Researcher: The target is a thioesterase superfamily protein from Bradyrhizobium: MHQHQSSESYPLISDEKLRYADTDRLGHINNTVFAMLFETGYVELLYGDRAPKIDEQSLFRPTQLTIEFLGETAWPGAVKIGTRVREIRDSSVDLEQAMFQEHRCVATAKCTATLFNVATGQPCSLPPIVQHYLEQSLGST

The starting nanobody, numbered sequentially along its chain, is: QVQLVETGGGLVQPGGSLRLSCTASGFTFKENPMTWYRQAPGKQRELVAVILPDPDKANYTDSVRGRFTISRDNTKNMVYLQMNSLKPEDTAVYYCNVGLRKSWGQGTQVTVSS

Folding the sequences together gives this model.
Amino acid sequence: MHQHQSSESYPLISDEKLRYADTDRLGHINNTVFAMLFETGYVELLYGDRAPKIDEQSLFRPTQLTIEFLGETAWPGAVKIGTRVREIRDSSVDLEQAMFQEHRCVATAKCTATLFNVATGQPCSLPPIVQHYLEQSLGST
Amino acid sequence: QVQLVETGGGLVQPGGSLRLSCTASGFTFKENPMTWYRQAPGKQRELVAVILPDPDKANYTDSVRGRFTISRDNTKNMVYLQMNSLKPEDTAVYYCNVGLRKSWGQGTQVTVSS
Repeated sequence: MHQHQSSESYPLISDEKLRYADTDRLGHINNTVFAMLFETGYVELLYGDRAPKIDEQSLFRPTQLTIEFLGETAWPGAVKIGTRVREIRDSSVDLEQAMFQEHRCVATAKCTATLFNVATGQPCSLPPIVQHYLEQSLGST
Repeated sequence: QVQLVETGGGLVQPGGSLRLSCTASGFTFKENPMTWYRQAPGKQRELVAVILPDPDKANYTDSVRGRFTISRDNTKNMVYLQMNSLKPEDTAVYYCNVGLRKSWGQGTQVTVSS
């Protein structure tokens, strides 16, 4: 009963419909697909309609992703992906994500997204508006 | 039900000022960050300013920094955008929003023309 409240602790919820093509031979979602599903969450955070526009000379790339698989997921159905900011650094942001099916947390992820200058390939500082935008995505923990 | 109503738009000459207001209800206002966005005709909506639950923590997109001031009154559940030194490129419909809520209100039109 409290899993719905756990998903609501995330300031950003992304809804993803599962595809039969994503299943393994046992009818469960392939583990490699979890990374793709989590990616949609942080892309919505960093590049979605609400995110500040970033100069085309800079872009975010994931530099670390760790996934913990906690439970079975099955087609058909949908998942909800919660995304929150854990820490904002000079050139990067640490994100926490959770994936829910039918109010159960089935996976969690930790991701670091780093802002890079396209021309130099080096990390660059987050613009102040991006920092304040990301602060509104901080979780309660 | 979250309700956000934007007011204060109008027609103004370049260099003029306007103060936009946003009346909020249906959520715990003081615990939530508030934002202003704008959308010019034929363009994508863009973020203008963010103010966190702490009223001293605000920031702006570069094109408005130094000219616009976002503020909030947690006792009245109001957020404001003071717009000074207005330019024709500030012409847009202005929207307020809470956190990362995906739906939008009607907005308020700001037109800057000579």

Modeller: All structures and outcomes here are computed predictions, not measurements.

Researcher: In the binder's CDR2, Val50 rests against the target's His132. What's the binding outcome of V50G?

Modeller: A large predicted reduction, with no reliable placement on the target. Glycine has no side chain, so it probably leaves a gap against that helix.

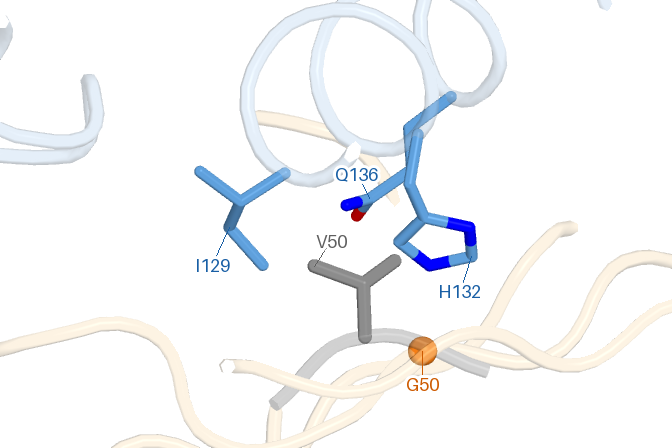
V50G, with the old residue gray, the new one orange, and target Ile129, His132 and Gln136 blue. Throughout, dashed lines are the polar contacts of just the one model drawn; some don't hold up in repeat predictions, and the text doesn't count them.

Researcher: Nearby, binder Leu52 lies against target Glu135. Should L52S be avoided?

Modeller: Yes, predicted binding drops sharply, and no dependable complex emerges. Serine may be too short to reach Glu135. The starting sequence remains the working design.

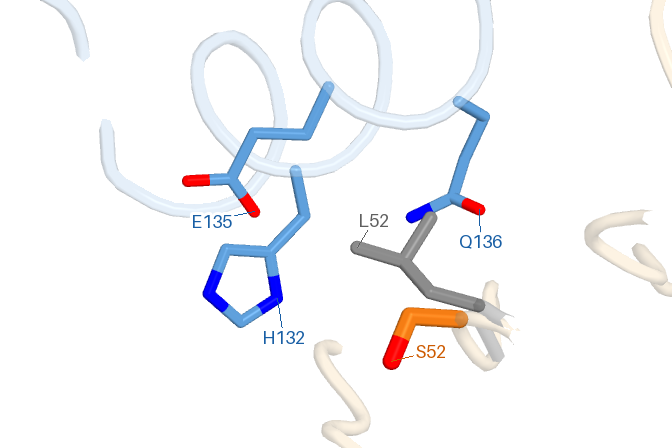
L52S beside target His132, Glu135 and Gln136.

Researcher: In CDR1, Glu31 and Asn32 have no steady partners, while Pro33 touches target Gln136. What's the verdict on E31N+N32F+P33A?

Modeller: Favorable: stronger predicted binding, making this the working design. The binder shifts. Asn31 hydrogen-bonds to target Ser140, Phe32 covers target Ser9, Tyr10 and Pro11, and Ala33 keeps the Gln136 contact. In CDR3, Leu100 gains a backbone hydrogen bond with Pro11 and Arg101 a salt bridge with target Glu8, while framework Leu47 leaves target Pro52 and Ile129. The aromatic ring may anchor the new arrangement, but no mutation can be credited alone.

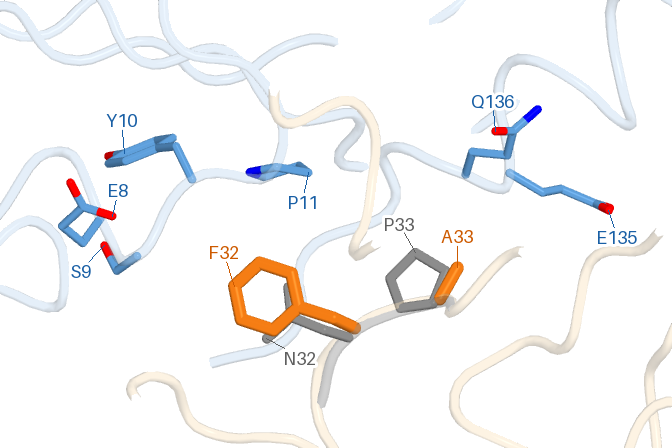
N32F and P33A, with the old binder overlaid on the new pose, near target Ser9, Tyr10, Pro11 and Gln136.

Researcher: Binder Gly99 grazes target Pro11, Arg50 and Gln136. Binder Leu100 bonds through its backbone to Pro11 and Arg50 and nestles against target Leu12 and Tyr133. Binder Lys102 bonds to target Ile13's backbone and pairs with Glu44. Is G99P+L100N+K102R favorable or unfavorable?

Modeller: Strongly unfavorable in the prediction, with no settled pose. Proline may distort CDR3, and polar asparagine may suit leucine's greasy niche poorly.

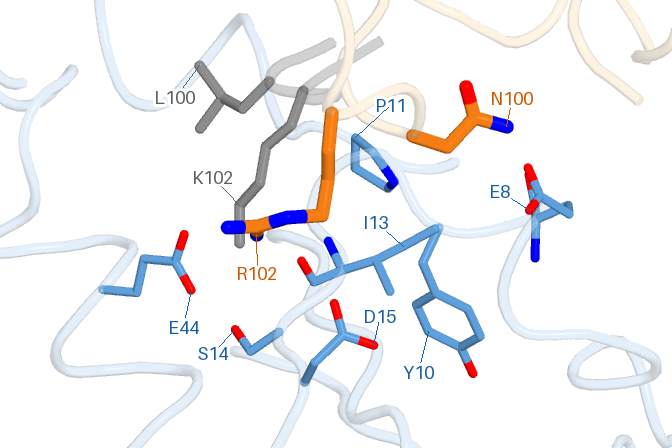
L100N and K102R, overlaid on the earlier pose, near target Pro11, Ile13 and Glu44.

Researcher: Binder Leu52 still leans on target Glu135. Gain, loss or no change from L52R?

Modeller: A predicted gain, and it joins the working design. Arg52 keeps that packing, reaches target Leu138 and forms a salt bridge with Glu135. A long chain with a positive tip plausibly suits this acidic spot. Elsewhere, binder Asn31 gains a backbone bond with target Ser140, and framework Tyr37 and Leu47 meet target Gln136 and His132, respectively.

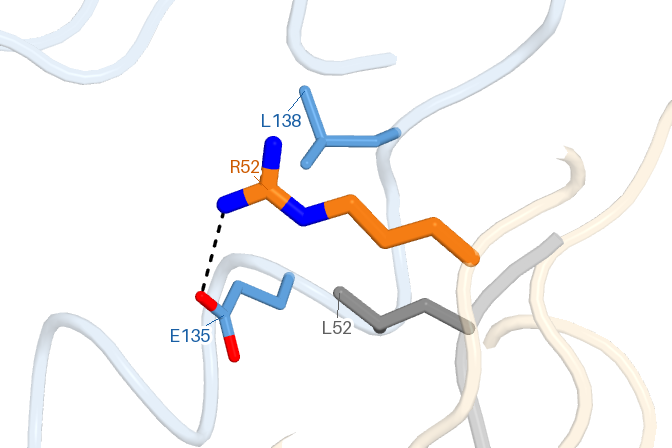
L52R beside target Glu135 and Leu138.

Researcher: Binder Asn59 touches target His132 and hydrogen-bonds to Glu135, while binder Gly99 only skims the surface. Binder Arg101 pairs with target Glu8 and also engages Tyr10, Pro11, Ile13 and Arg50. How should N59G+G99P+R101L affect complex formation?

Modeller: It is predicted to be heavily disfavored, and the binder's position becomes uncertain. Lost polar contacts or a stiffened loop could be responsible.

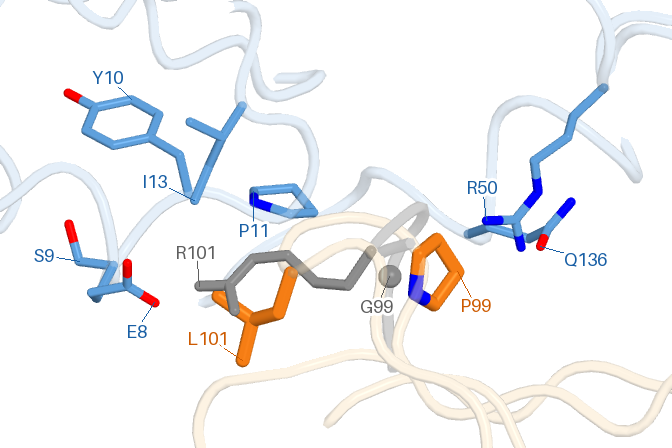
R101L and G99P, overlaid on the earlier pose, near target Glu8, Pro11 and Arg50.

Researcher: Binder Phe32 covers target Ser9 through Pro11, binder Val50 meets target His132, Glu135 and Gln136, and binder Leu100 bonds to Pro11's backbone. What's the outcome of F32Y+V50I+L100P?

Modeller: A large reduction in predicted binding, with no trustworthy pose. Proline lacks a backbone amide hydrogen, so it could break the Pro11 bond, though either enlarged side chain might also crowd the interface.

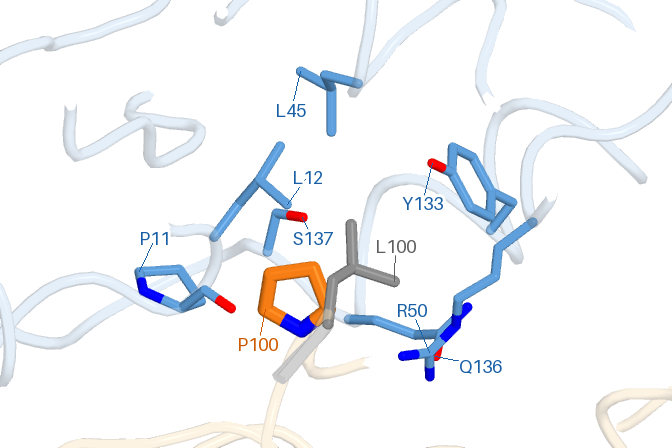
L100P, overlaid on the earlier pose, near target Pro11, Leu12, Arg50 and Tyr133.

Researcher: In CDR3, Asn97 hydrogen-bonds to target Arg50. Should N97V be avoided?

Modeller: Yes, modelled binding falls steeply. Val97 only brushes target Arg50 and Gln136. Binder Thr35 gains a hydrogen bond to Gln136, but binder Leu47 and Thr61 lose their contacts with target His132. Arg50 probably needs a hydrogen-bond acceptor here, which valine's side chain lacks.

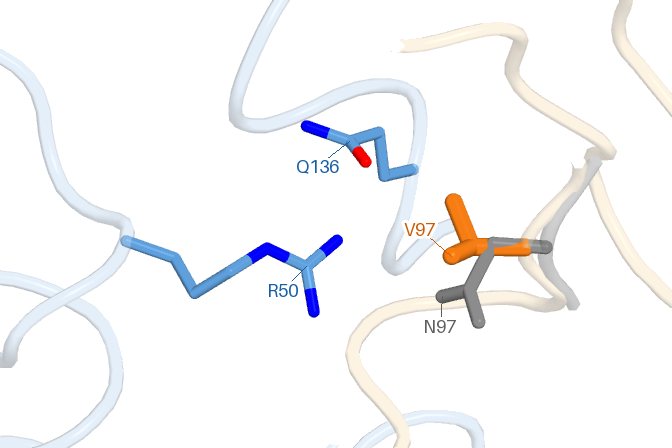
N97V beside target Arg50 and Gln136.

Researcher: Binder Val50 sits against target His132, Glu135 and Gln136. What's the verdict on V50T?

Modeller: Favorable: stronger computed binding, so this candidate becomes the working design. Thr50 hydrogen-bonds to His132 and still touches Gln136. Threonine is about valine's size, so it likely fills the same space while giving this polar surface a hydroxyl. Binder Thr35 gains a bond to Gln136 and binder Arg101 settles against target Pro11, although framework Tyr37 and Leu47 lose packing against Gln136, and Thr61 its bond to His132.

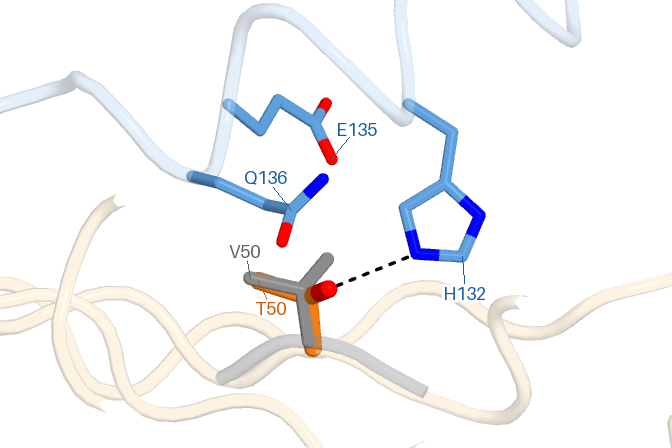
V50T beside target His132, Glu135 and Gln136.

Researcher: The binder's Phe32 lies over target Ser9 through Pro11, its Pro53 touches target Gly139 and Ser140, and its Arg101 pairs with target Glu8. Is F32Q+P53F+R101W favorable or unfavorable?

Modeller: Very unfavorable, as predicted binding goes, and no clear docking position survives. Lost aromatic packing, added bulk in CDR2 and the missing charge are all possible causes.

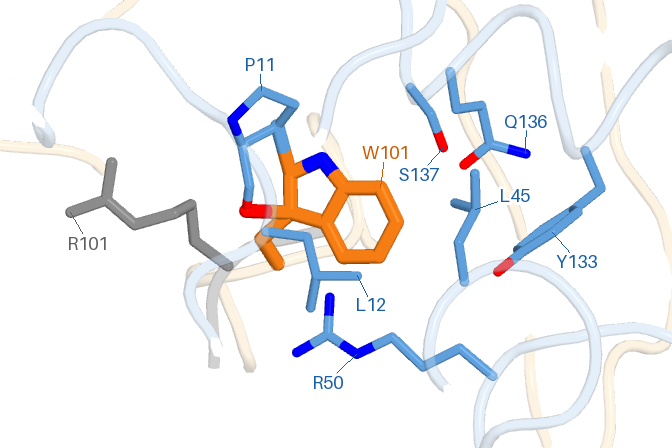
R101W with target Pro11, Leu12, Arg50 and Tyr133.

Researcher: The binder's Asn31 bonds to target Ser140, its Thr35 to target Gln136, and its Gly99 lightly touches target Pro11, Arg50 and Gln136. Gain, loss or no change from N31R+T35K+G99T?

Modeller: A large predicted loss, without a convincing complex. Lysine and threonine may overfill the space around Gln136, but this candidate cannot separate the mutations' effects.

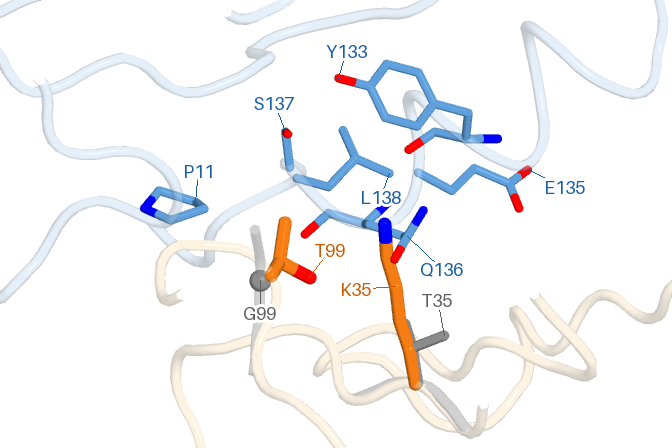
G99T and T35K, overlaid on the earlier pose, near target Pro11, Tyr133 and Gln136.

Researcher: Binder Arg101 forms a salt bridge with target Glu8 and bonds to its backbone. It also lies against target Pro11 and Ile13, with its own backbone bonding to Pro11 and Arg50. What should R101I alone do to complex formation?

Modeller: It is predicted to be strongly disfavored, leaving no reliable contacts to read. Short, branched and uncharged, isoleucine presumably cannot replace arginine's hold on Glu8.

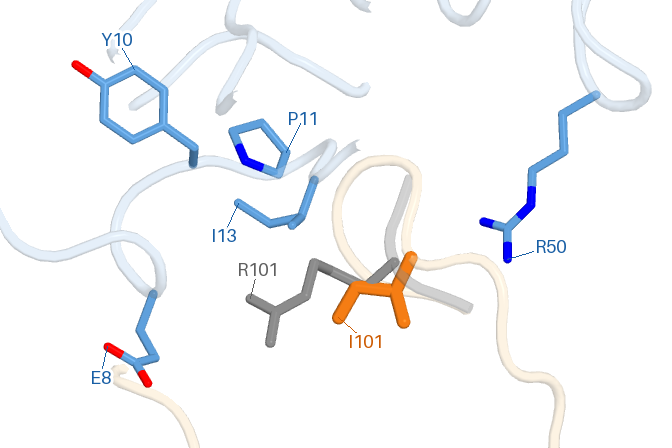
R101I beside target Glu8, Pro11 and Ile13.

Researcher: Binder Thr35 and Thr50 hydrogen-bond to target Gln136 and His132, respectively, and binder Arg101 holds target Glu8. What's the outcome of T35Q+T50E+R101W?

Modeller: A steep reduction in expected binding, with the pose unresolved. Besides the loss of the salt bridge, longer side chains may crowd the helix, and glutamate could repel target Glu135.

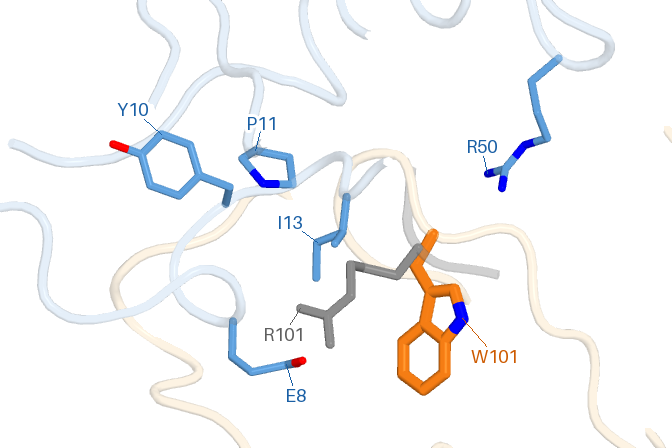
R101W, overlaid on the earlier pose, near target Glu8, Pro11 and Ile13.

Researcher: Binder Asp54 scarcely reaches target Ser140, whereas binder Phe32 and Arg101 grip the target's Glu8 to Ile13 stretch. Should F32L+D54I+R101Y be avoided?

Modeller: Yes, predicted binding drops greatly, and the binder finds no definite position. Losing Arg101 may be enough, as R101I suggests, so the other mutations cannot be judged individually.

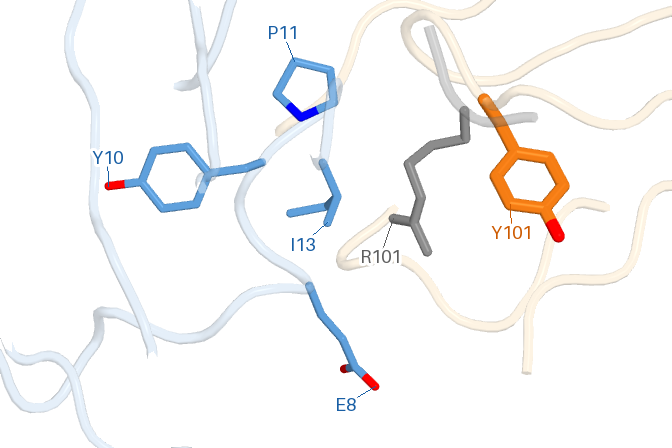
R101Y beside target Glu8, Tyr10, Pro11 and Ile13.

Researcher: Binder Arg52 pairs with target Glu135 and touches Leu138. What's the verdict on R52M?

Modeller: Unfavorable: much weaker predicted binding, with no credible pose. Methionine is long but neutral, which suggests the charge matters. Yet neutral leucine supports a pose in earlier designs, so the contacts don't fully explain a drop this large.

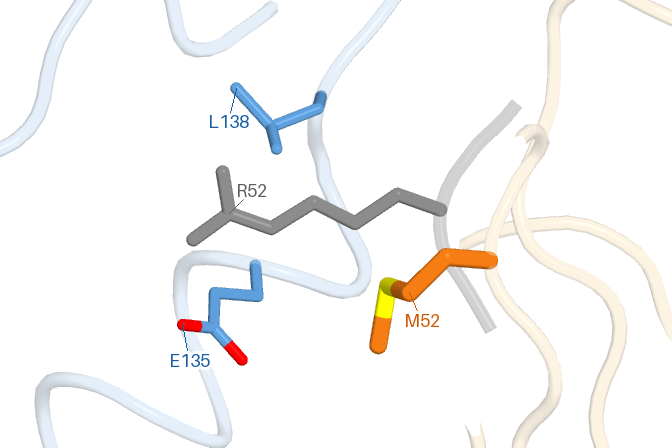
R52M beside target Glu135 and Leu138.

Researcher: Which design is best overall?

Modeller: The one carrying E31N+N32F+P33A+V50T+L52R, predicted to bind far better than the start, with a confidently modelled interface: QVQLVETGGGLVQPGGSLRLSCTASGFTFKNFAMTWYRQAPGKQRELVATIRPDPDKANYTDSVRGRFTISRDNTKNMVYLQMNSLKPEDTAVYYCNVGLRKSWGQGTQVTVSS

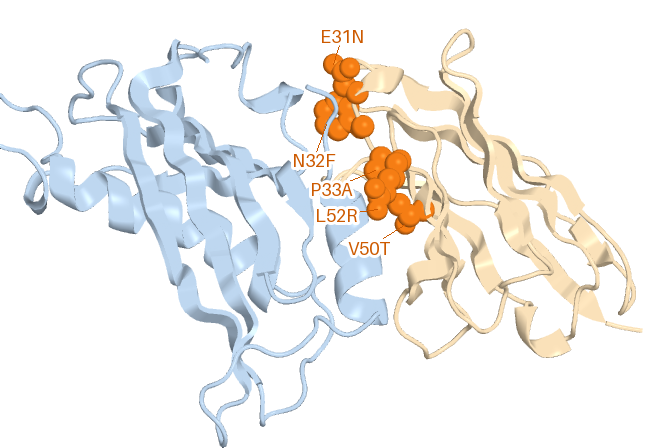
The final complex, with the target pale blue, the binder pale orange and the mutated side chains as orange spheres.

Researcher: What does this target want from a binder?

Modeller: Near the target's N-terminus, the predictions favor a binder with aromatic Phe32 over Ser9 through Pro11 and positive Arg101 against Glu8. Along the target's C-terminal helix, they favor small, polar Thr50 for His132 and long, positive Arg52 for Glu135, with compact Ala33 and Thr35 facing Gln136. The binder's CDR3 also supplies an acceptor, Asn97, for target Arg50, hydrophobic Leu100 for target Leu12 and Tyr133, and Lys102 for target Glu44.

Single mutations argue against removing the binder's side chain at 50, putting serine or methionine at 52, or placing branched hydrophobic residues at 97 or 101. Prolines at 99 or 100 and longer residues at 35 also look unfavorable in the predictions, though that evidence comes only from combined mutations.